The target is a predicted metal-dependent phosphohydrolase of the HD superfamily, from Dokdonia.

Target sequence: MENKHIYQDWLSLTQTKHTTISAACFMEVEKQYTQPNRYYHTLDHVAQLFDQIKLLKHSKTEIRLLVHVALFHDVIYDYKSTDNEFQSAQFATKWLTTLGIEMTSVDSINDMIIATATHTSDCPLTKVFLDMDLSILGATPEKYQQYCNDIRKEYQKIPLFLYKQGRKRFLKQLLSRNWIFQTKHFQVAFEDNARKNMKKELEEYSK

Starting nanobody, numbered sequentially: EVQLVESGGGLVQAGGSLRLSCVASGIIIGKEVMAWYRQPPGNERDWVATIFLDETVYADSVKGRFTVSRDNAKNTLYLQMNSLEPEDTATYYCWDVLKDIWGQGTLVTVSS

Backbone model:
């Protein structure tokens, strides 16, 4: 186990006991996030989500759900797959059940992971998670550029022309929304920067 | 090739006891994350218990009534079920969590 801080934060924030079973779970999660094809979707991404969750004023129950979702939501990631979120949700459901997490929470976590496929939800807590997951879009230009470079590396086997087409479609879909972010906190903090970053990226792809 | 074979199911009166066995081949059961599941008639599979090394976790519905153990010499996992209730009627499966290998199951019927 190389990422002991993330393991300890996961257990502490979710009030999950350290056991041989919780350690076995985290070692499988760590194996997935440390595959050589991961550049953005790594445990660093999970750690950044944990840092955001630590600043929230939500209930302990809500924090536990968000932390589990953050850990598992990208655990399965294959650039060629169309069902990464479903497979990540299945992975989470199996392990959280194996750990004895109660079924209502397991079902909620499953649904929140699946919602990352579309970045839309009517559930207030899910909206918070989806906004945290997209907050990189509203980061500094330097962090946004690093994120873009890392995503390109994950898709490096896709020809540049096709990658640009997919990336443009993603950017245009988000920019066409009245709000990229669904919660007031993220709208105030990230909306303007996200639009500036994404418009600049679209202009670069048009040259 | 990994195989898991459950046995010991049957008909038992409410309040009775039953011990299920899961014999493993192709793995060393004492080195695996193992679980017991059950599938009530017409329902989804429900988690019962997990064992890894010296630690166990039980579903709330079976705590204090069910005990998981193993015999490493026989490569066998056990589920001791006491104070059985009609709601415990199900097909019981053992599962190797990491290898995603299921047994074929053994039926337990608890009559009132």

Every structure here, and every gain, loss or tie in binding, is computed rather than measured.

Round 1. The binder's Val97, in CDR3, rests against target Trp95 and Thr98. Would you expect tryptophan in place of Val97 to loosen the binder's hold?

Prediction: Yes, it loosens greatly. No reliable binding arrangement emerges, probably because the large ring cannot fit where valine sat.

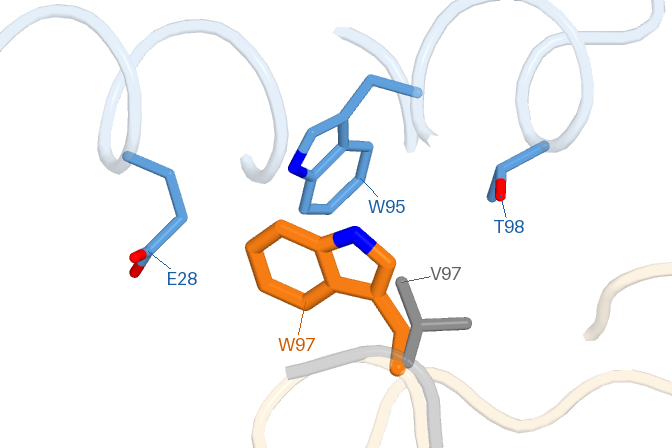
Tryptophan in place of Val97, overlaid on the earlier pose near target Glu28, Trp95 and Thr98, with the old side chain gray, the new orange and the target blue. Each close-up shows one of several predicted models, with close polar atoms joined by dashes; the text counts only contacts that most of the models share.

Round 2. Binder Ile29 has no steady target contact, while Glu55 touches target Thr19 and hydrogen-bonds to Thr20. What's the verdict on leucine in place of Ile29 with aspartate in place of Glu55?

Prediction: Unfavorable, with weaker binding. The model finds no convincing fit, and this round cannot separate the edits.

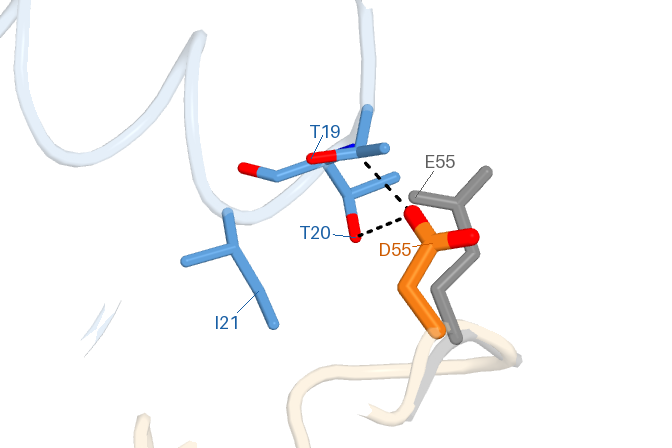
Aspartate in place of Glu55, beside target Thr19, Thr20 and Ile21.

Round 3. Binder Leu98 lies against target Glu28 and Trp95; binder Asp100 makes no lasting contact. With phenylalanine in place of Leu98 and histidine in place of Asp100, would binding get stronger?

Prediction: No, it would weaken sharply. The binder's placement becomes uncertain; added bulk or the lost negative charge could be responsible.

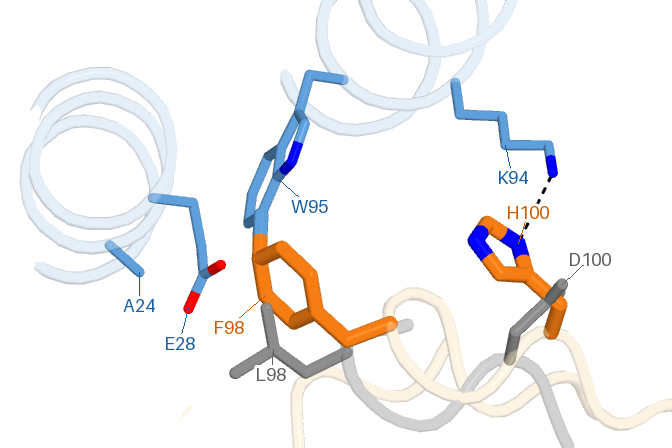
Phenylalanine at 98 and histidine at 100, with target Ala24, Glu28, Lys94 and Trp95.

Round 4. In CDR2, Thr50 touches target Ile21 and Thr98, hydrogen-bonding to the latter's backbone, and Leu53 touches target Thr20. What follows from isoleucine in place of Thr50 with tryptophan in place of Leu53?

Prediction: Binding becomes much weaker, with no dependable fit. Isoleucine lacks the hydrogen-bonding hydroxyl and tryptophan adds bulk, so either may contribute.

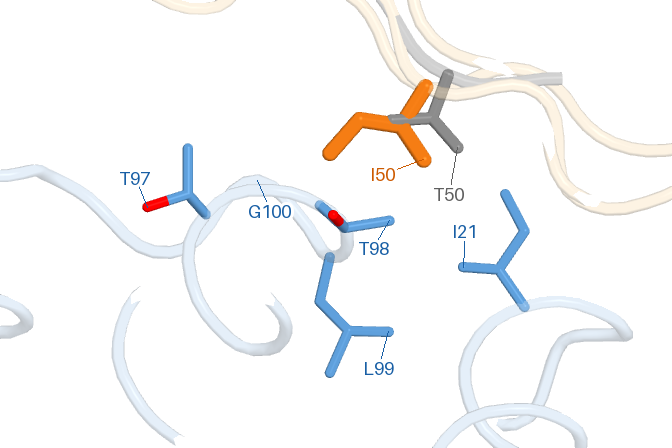
Isoleucine in place of Thr50, overlaid on the earlier pose near target Ile21 and Thr98.

Round 5. Does tyrosine in place of Leu53, which leans on target Thr20, make this a weaker binder?

Prediction: Yes, far weaker. The complex is no longer modelled convincingly, suggesting that a large aromatic ring is unwelcome here.

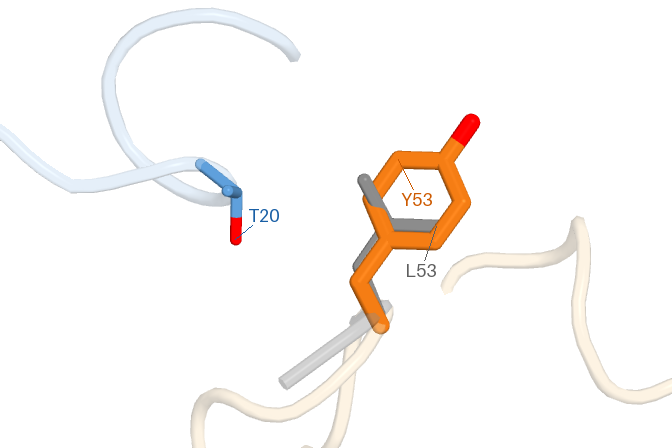
Tyrosine in place of Leu53, overlaid on the earlier pose beside target Thr20.

Round 6. Binder Leu53 and Glu55 both meet target Thr20, with Glu55 hydrogen-bonding to it and touching Thr19. Would glutamate in place of Leu53 with aspartate in place of Glu55 be worth keeping?

Prediction: Yes, binding improves greatly, and both enter the working design. Glu53 still touches Thr20. Asp55 keeps the hydrogen bonds to Thr20's side chain and backbone and also meets target Ile21. The shorter acid may fit more snugly at the start of this helix, though neither edit is tested alone here.

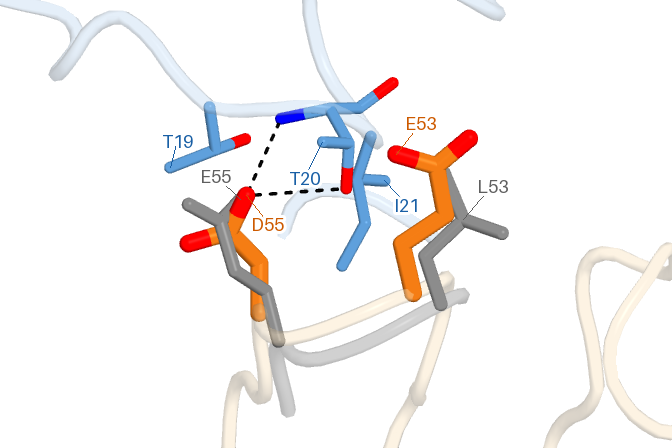
Glutamate at 53 and aspartate at 55, with target Thr19, Thr20 and Ile21.

Round 7. Would you expect phenylalanine in place of Leu98, the binder's contact with target Glu28 and Trp95, to loosen the hold?

Prediction: Yes, it loosens. The ring keeps those neighbors and reaches target Ala24, but may suit the space less well than flexible leucine.

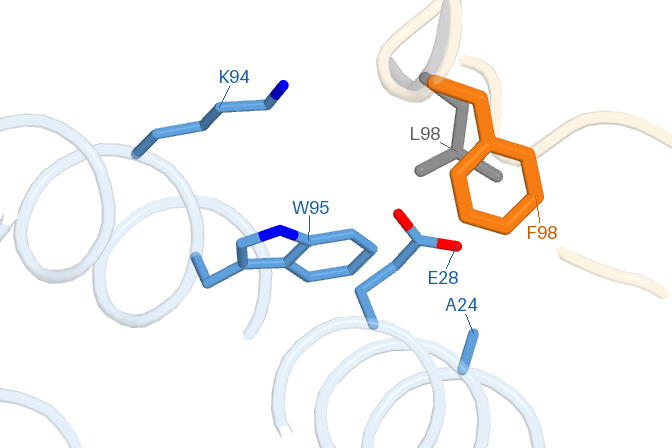
Phenylalanine in place of Leu98, among target Ala24, Glu28, Lys94 and Trp95.

Round 8. In CDR1, Val33 only grazes target Ala24 and Thr98. What's the verdict on glutamine in place of Val33?

Prediction: Very unfavorable, with much weaker binding and no trustworthy placement. A longer, polar side chain probably sits poorly in this largely nonpolar spot.

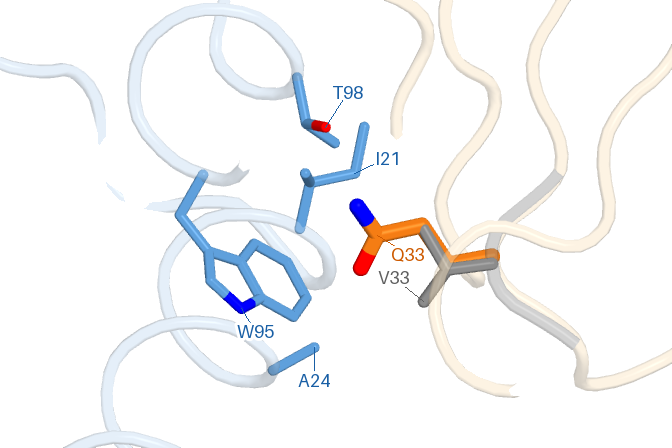
Glutamine in place of Val33, overlaid on the earlier pose near target Ala24, Trp95 and Thr98.

Round 9. Binder Thr50 touches target Ile21 and hydrogen-bonds to the backbone of target Thr98. With aspartate in place of Thr50, would binding get stronger?

Prediction: No, it would weaken severely, leaving no credible fit. Threonine probably donates its hydrogen bond to a backbone carbonyl, which charged aspartate cannot do.

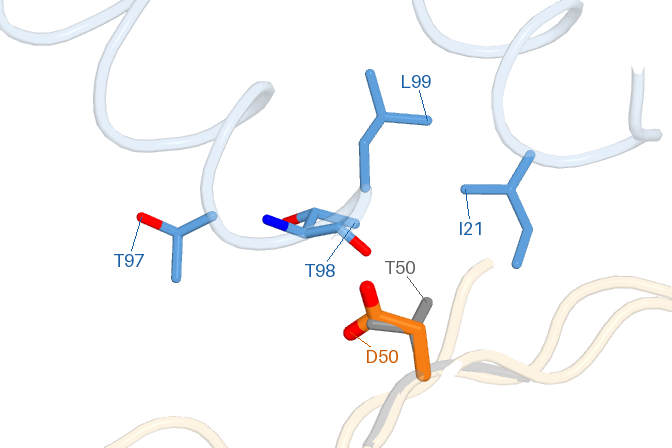
Aspartate in place of Thr50, overlaid on the earlier pose near target Ile21 and Thr98.

Round 10. Binder Lys31 has no regular contact with the target. What consequence does glutamate in place of Lys31 have?

Prediction: Binding becomes stronger, and the edit joins the working design. Glu31 also stays clear of the target, so contacts don't explain the gain; longer-range electrostatics might.

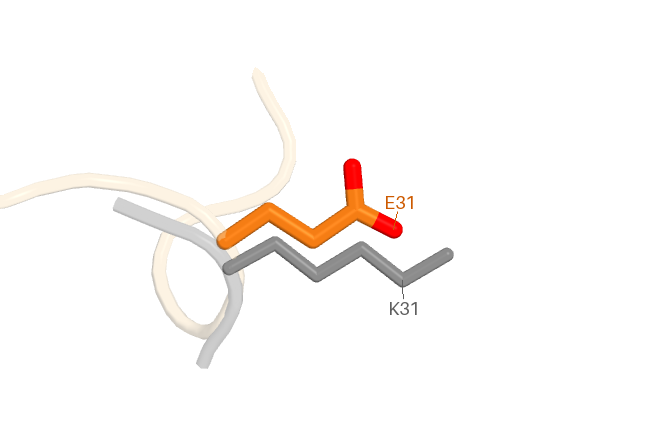
Glutamate in place of Lys31, with no target residue close enough to draw.

Round 11. Binder Asp55 lies along target Thr19 to Ile21, hydrogen-bonding to Thr20, and binder Thr56 brushes Ile21. Does valine in place of both Asp55 and Thr56 make a weaker binder?

Prediction: Yes, much weaker, with no settled arrangement. Losing aspartate's hydrogen bonds is a likely cause, though the edit at 56 may contribute.

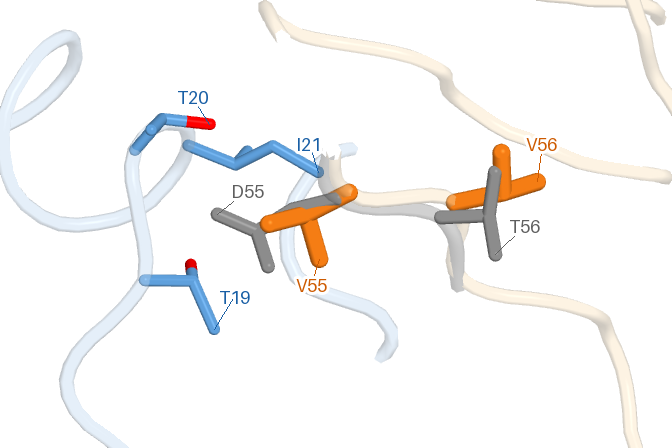
Valines at 55 and 56, overlaid on the earlier pose near target Thr19, Thr20 and Ile21.

Round 12. Binder Val33 skims target Ala24, Trp95 and Thr98, and the binder's own Trp95 rests on target Lys94. Would isoleucine in place of Val33 with glutamine in place of Trp95 be worth keeping?

Prediction: No, binding declines. Ile33 meets target Trp95 and binder Tyr37 meets target Thr97, but Gln95 finds no steady partner and binder Val97 loses target Trp95. The lost packing seems to outweigh the gains.

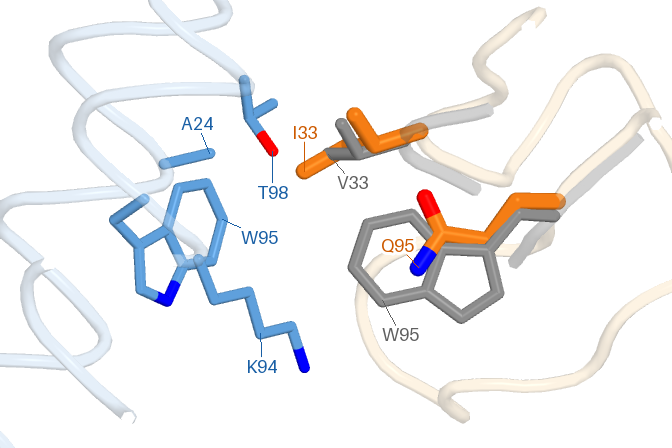
Isoleucine at 33 and glutamine at 95, with target Ala24, Lys94, Trp95 and Thr98.

Round 13. Binder Val97 now hydrogen-bonds through its backbone to target Lys94, besides touching Trp95 and Thr98. Would you expect tryptophan in place of Val97 to loosen this working design's hold?

Prediction: Yes, greatly. The binder docks differently, with Trp97 against target Tyr7, Ala23, Phe26 and Met27 and hydrogen-bonded to Glu30. The ring again seems too large for the original site.

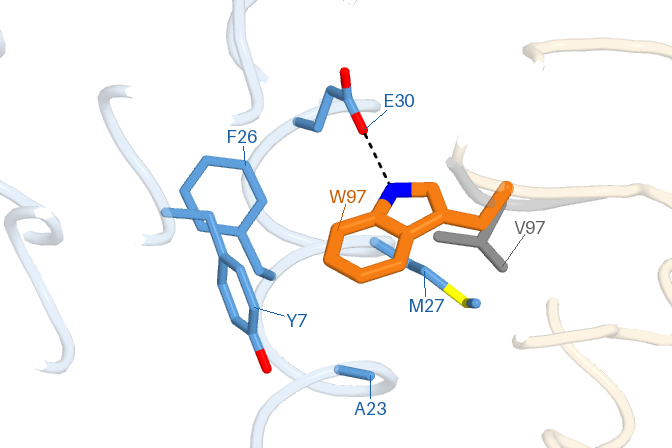
Tryptophan in place of Val97 near target Tyr7, Phe26, Met27 and Glu30, with the old binder overlaid on the new pose.

Round 14. Binder Val33 lightly touches the target, while Phe52 covers target Thr20, Ile21 and Ala24 and hydrogen-bonds to Thr20 through its backbone. What's the verdict on proline in place of Val33 with serine in place of Phe52?

Prediction: Very unfavorable, with much weaker binding and no reliable fit. Serine gives up the ring's packing, and proline may distort the backbone.

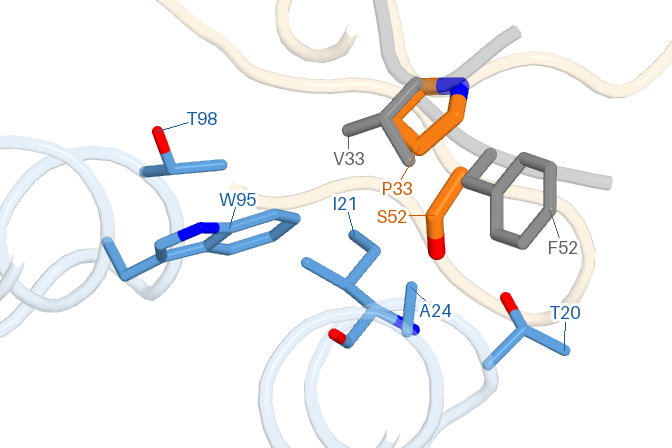
Proline at 33 and serine at 52, overlaid on the earlier pose near target Thr20, Ile21 and Ala24.

Round 15. With arginine in place of the binder's Trp95, which lies against target Lys94, would binding get stronger?

Prediction: No, it would weaken markedly, and placement becomes doubtful. Arginine probably forfeits the ring's packing while setting a positive charge beside lysine.

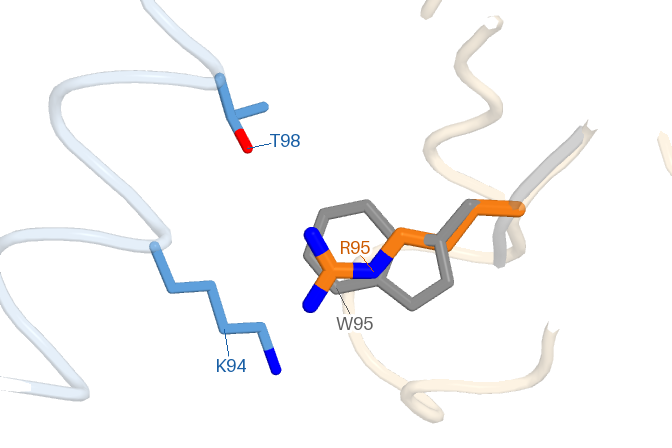
Arginine in place of binder Trp95, overlaid on the earlier pose near target Lys94 and Thr98.

Round 16. Binder Leu98 still touches target Glu28 and Trp95. What does phenylalanine in place of Leu98 do now that the working design carries Glu31?

Prediction: Binding becomes much weaker. The ring again adds target Ala24, so more contact need not mean a better fit.

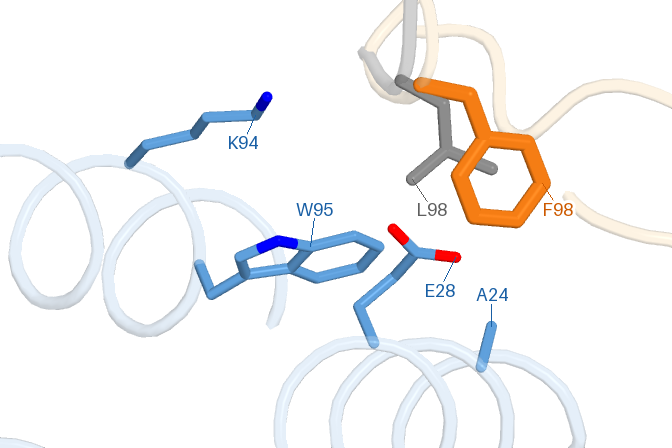
Phenylalanine in place of Leu98, with target Ala24, Glu28, Lys94 and Trp95.

Round 17. Binder Asp100 has no consistent target partner. Does glutamate in place of Asp100 make a weaker binder?

Prediction: Not weaker; stronger, in fact, and the working design takes it. Glu100 packs against target Lys94 and forms a salt bridge, probably because its extra carbon brings the charge within reach.

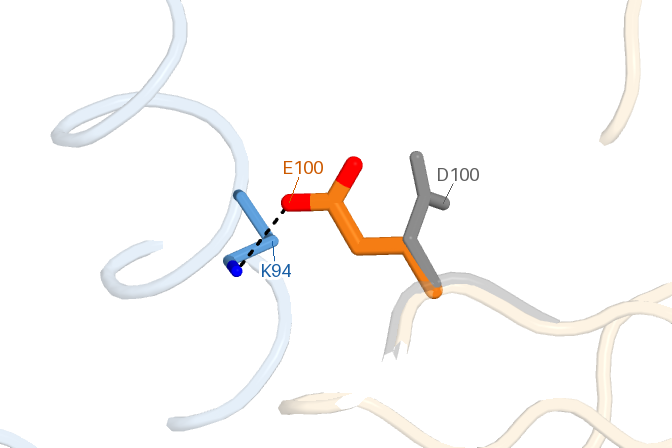
Glutamate in place of Asp100, beside target Lys94.

Round 18. Binder Glu53 touches target Thr20. Would leucine in place of Glu53 be worth keeping?

Prediction: Not especially; binding barely changes, so Glu53 stays. Leucine touches Thr20 too. This suggests that Asp55 supplied the gain in round 6, and that Leu29 was the liability in round 2.

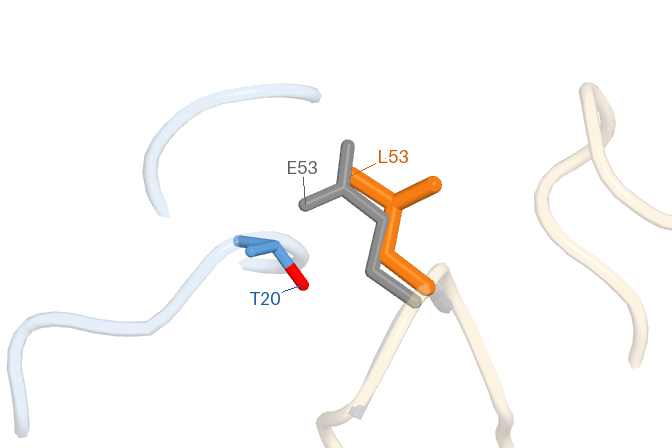
Leucine in place of Glu53, beside target Thr20.

The best design carries Glu31, Glu53, Asp55 and Glu100. It is predicted to bind far better than the start, with a confidently modelled interface.

Final sequence: EVQLVESGGGLVQAGGSLRLSCVASGIIIGEEVMAWYRQPPGNERDWVATIFEDDTVYADSVKGRFTVSRDNAKNTLYLQMNSLEPEDTATYYCWDVLKEIWGQGTLVTVSS

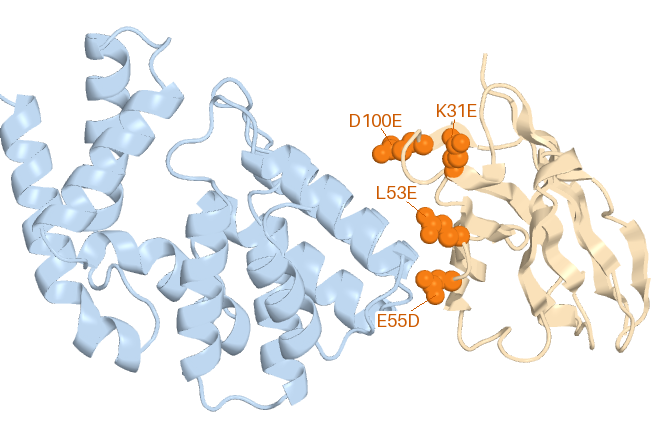
The final complex, target pale blue and binder pale orange, with side chains that differ from the start as orange spheres.

Against the target's Thr19 to Ala24 stretch, the predictions favor a short acid at binder position 55, hydrogen-bonded to Thr20, with Phe52 packed alongside. Position 53 accepts leucine or glutamate. The binder's Thr50 supplies a hydroxyl for the backbone of target Thr98, and its framework Trp47, never varied, covers target Thr97 and Gly100.

Around target Lys94, they favor the binder's Trp95 for packing and an acid at 100 long enough for a salt bridge. Against target Trp95, they favor modest aliphatic side chains, the binder's Val97 and Leu98. Away from the contacts, glutamate is preferred to lysine at binder position 31.

On the binder, they argue against large rings at 53, 97 and 98, glutamine at 33, aspartate at 50 and arginine at 95.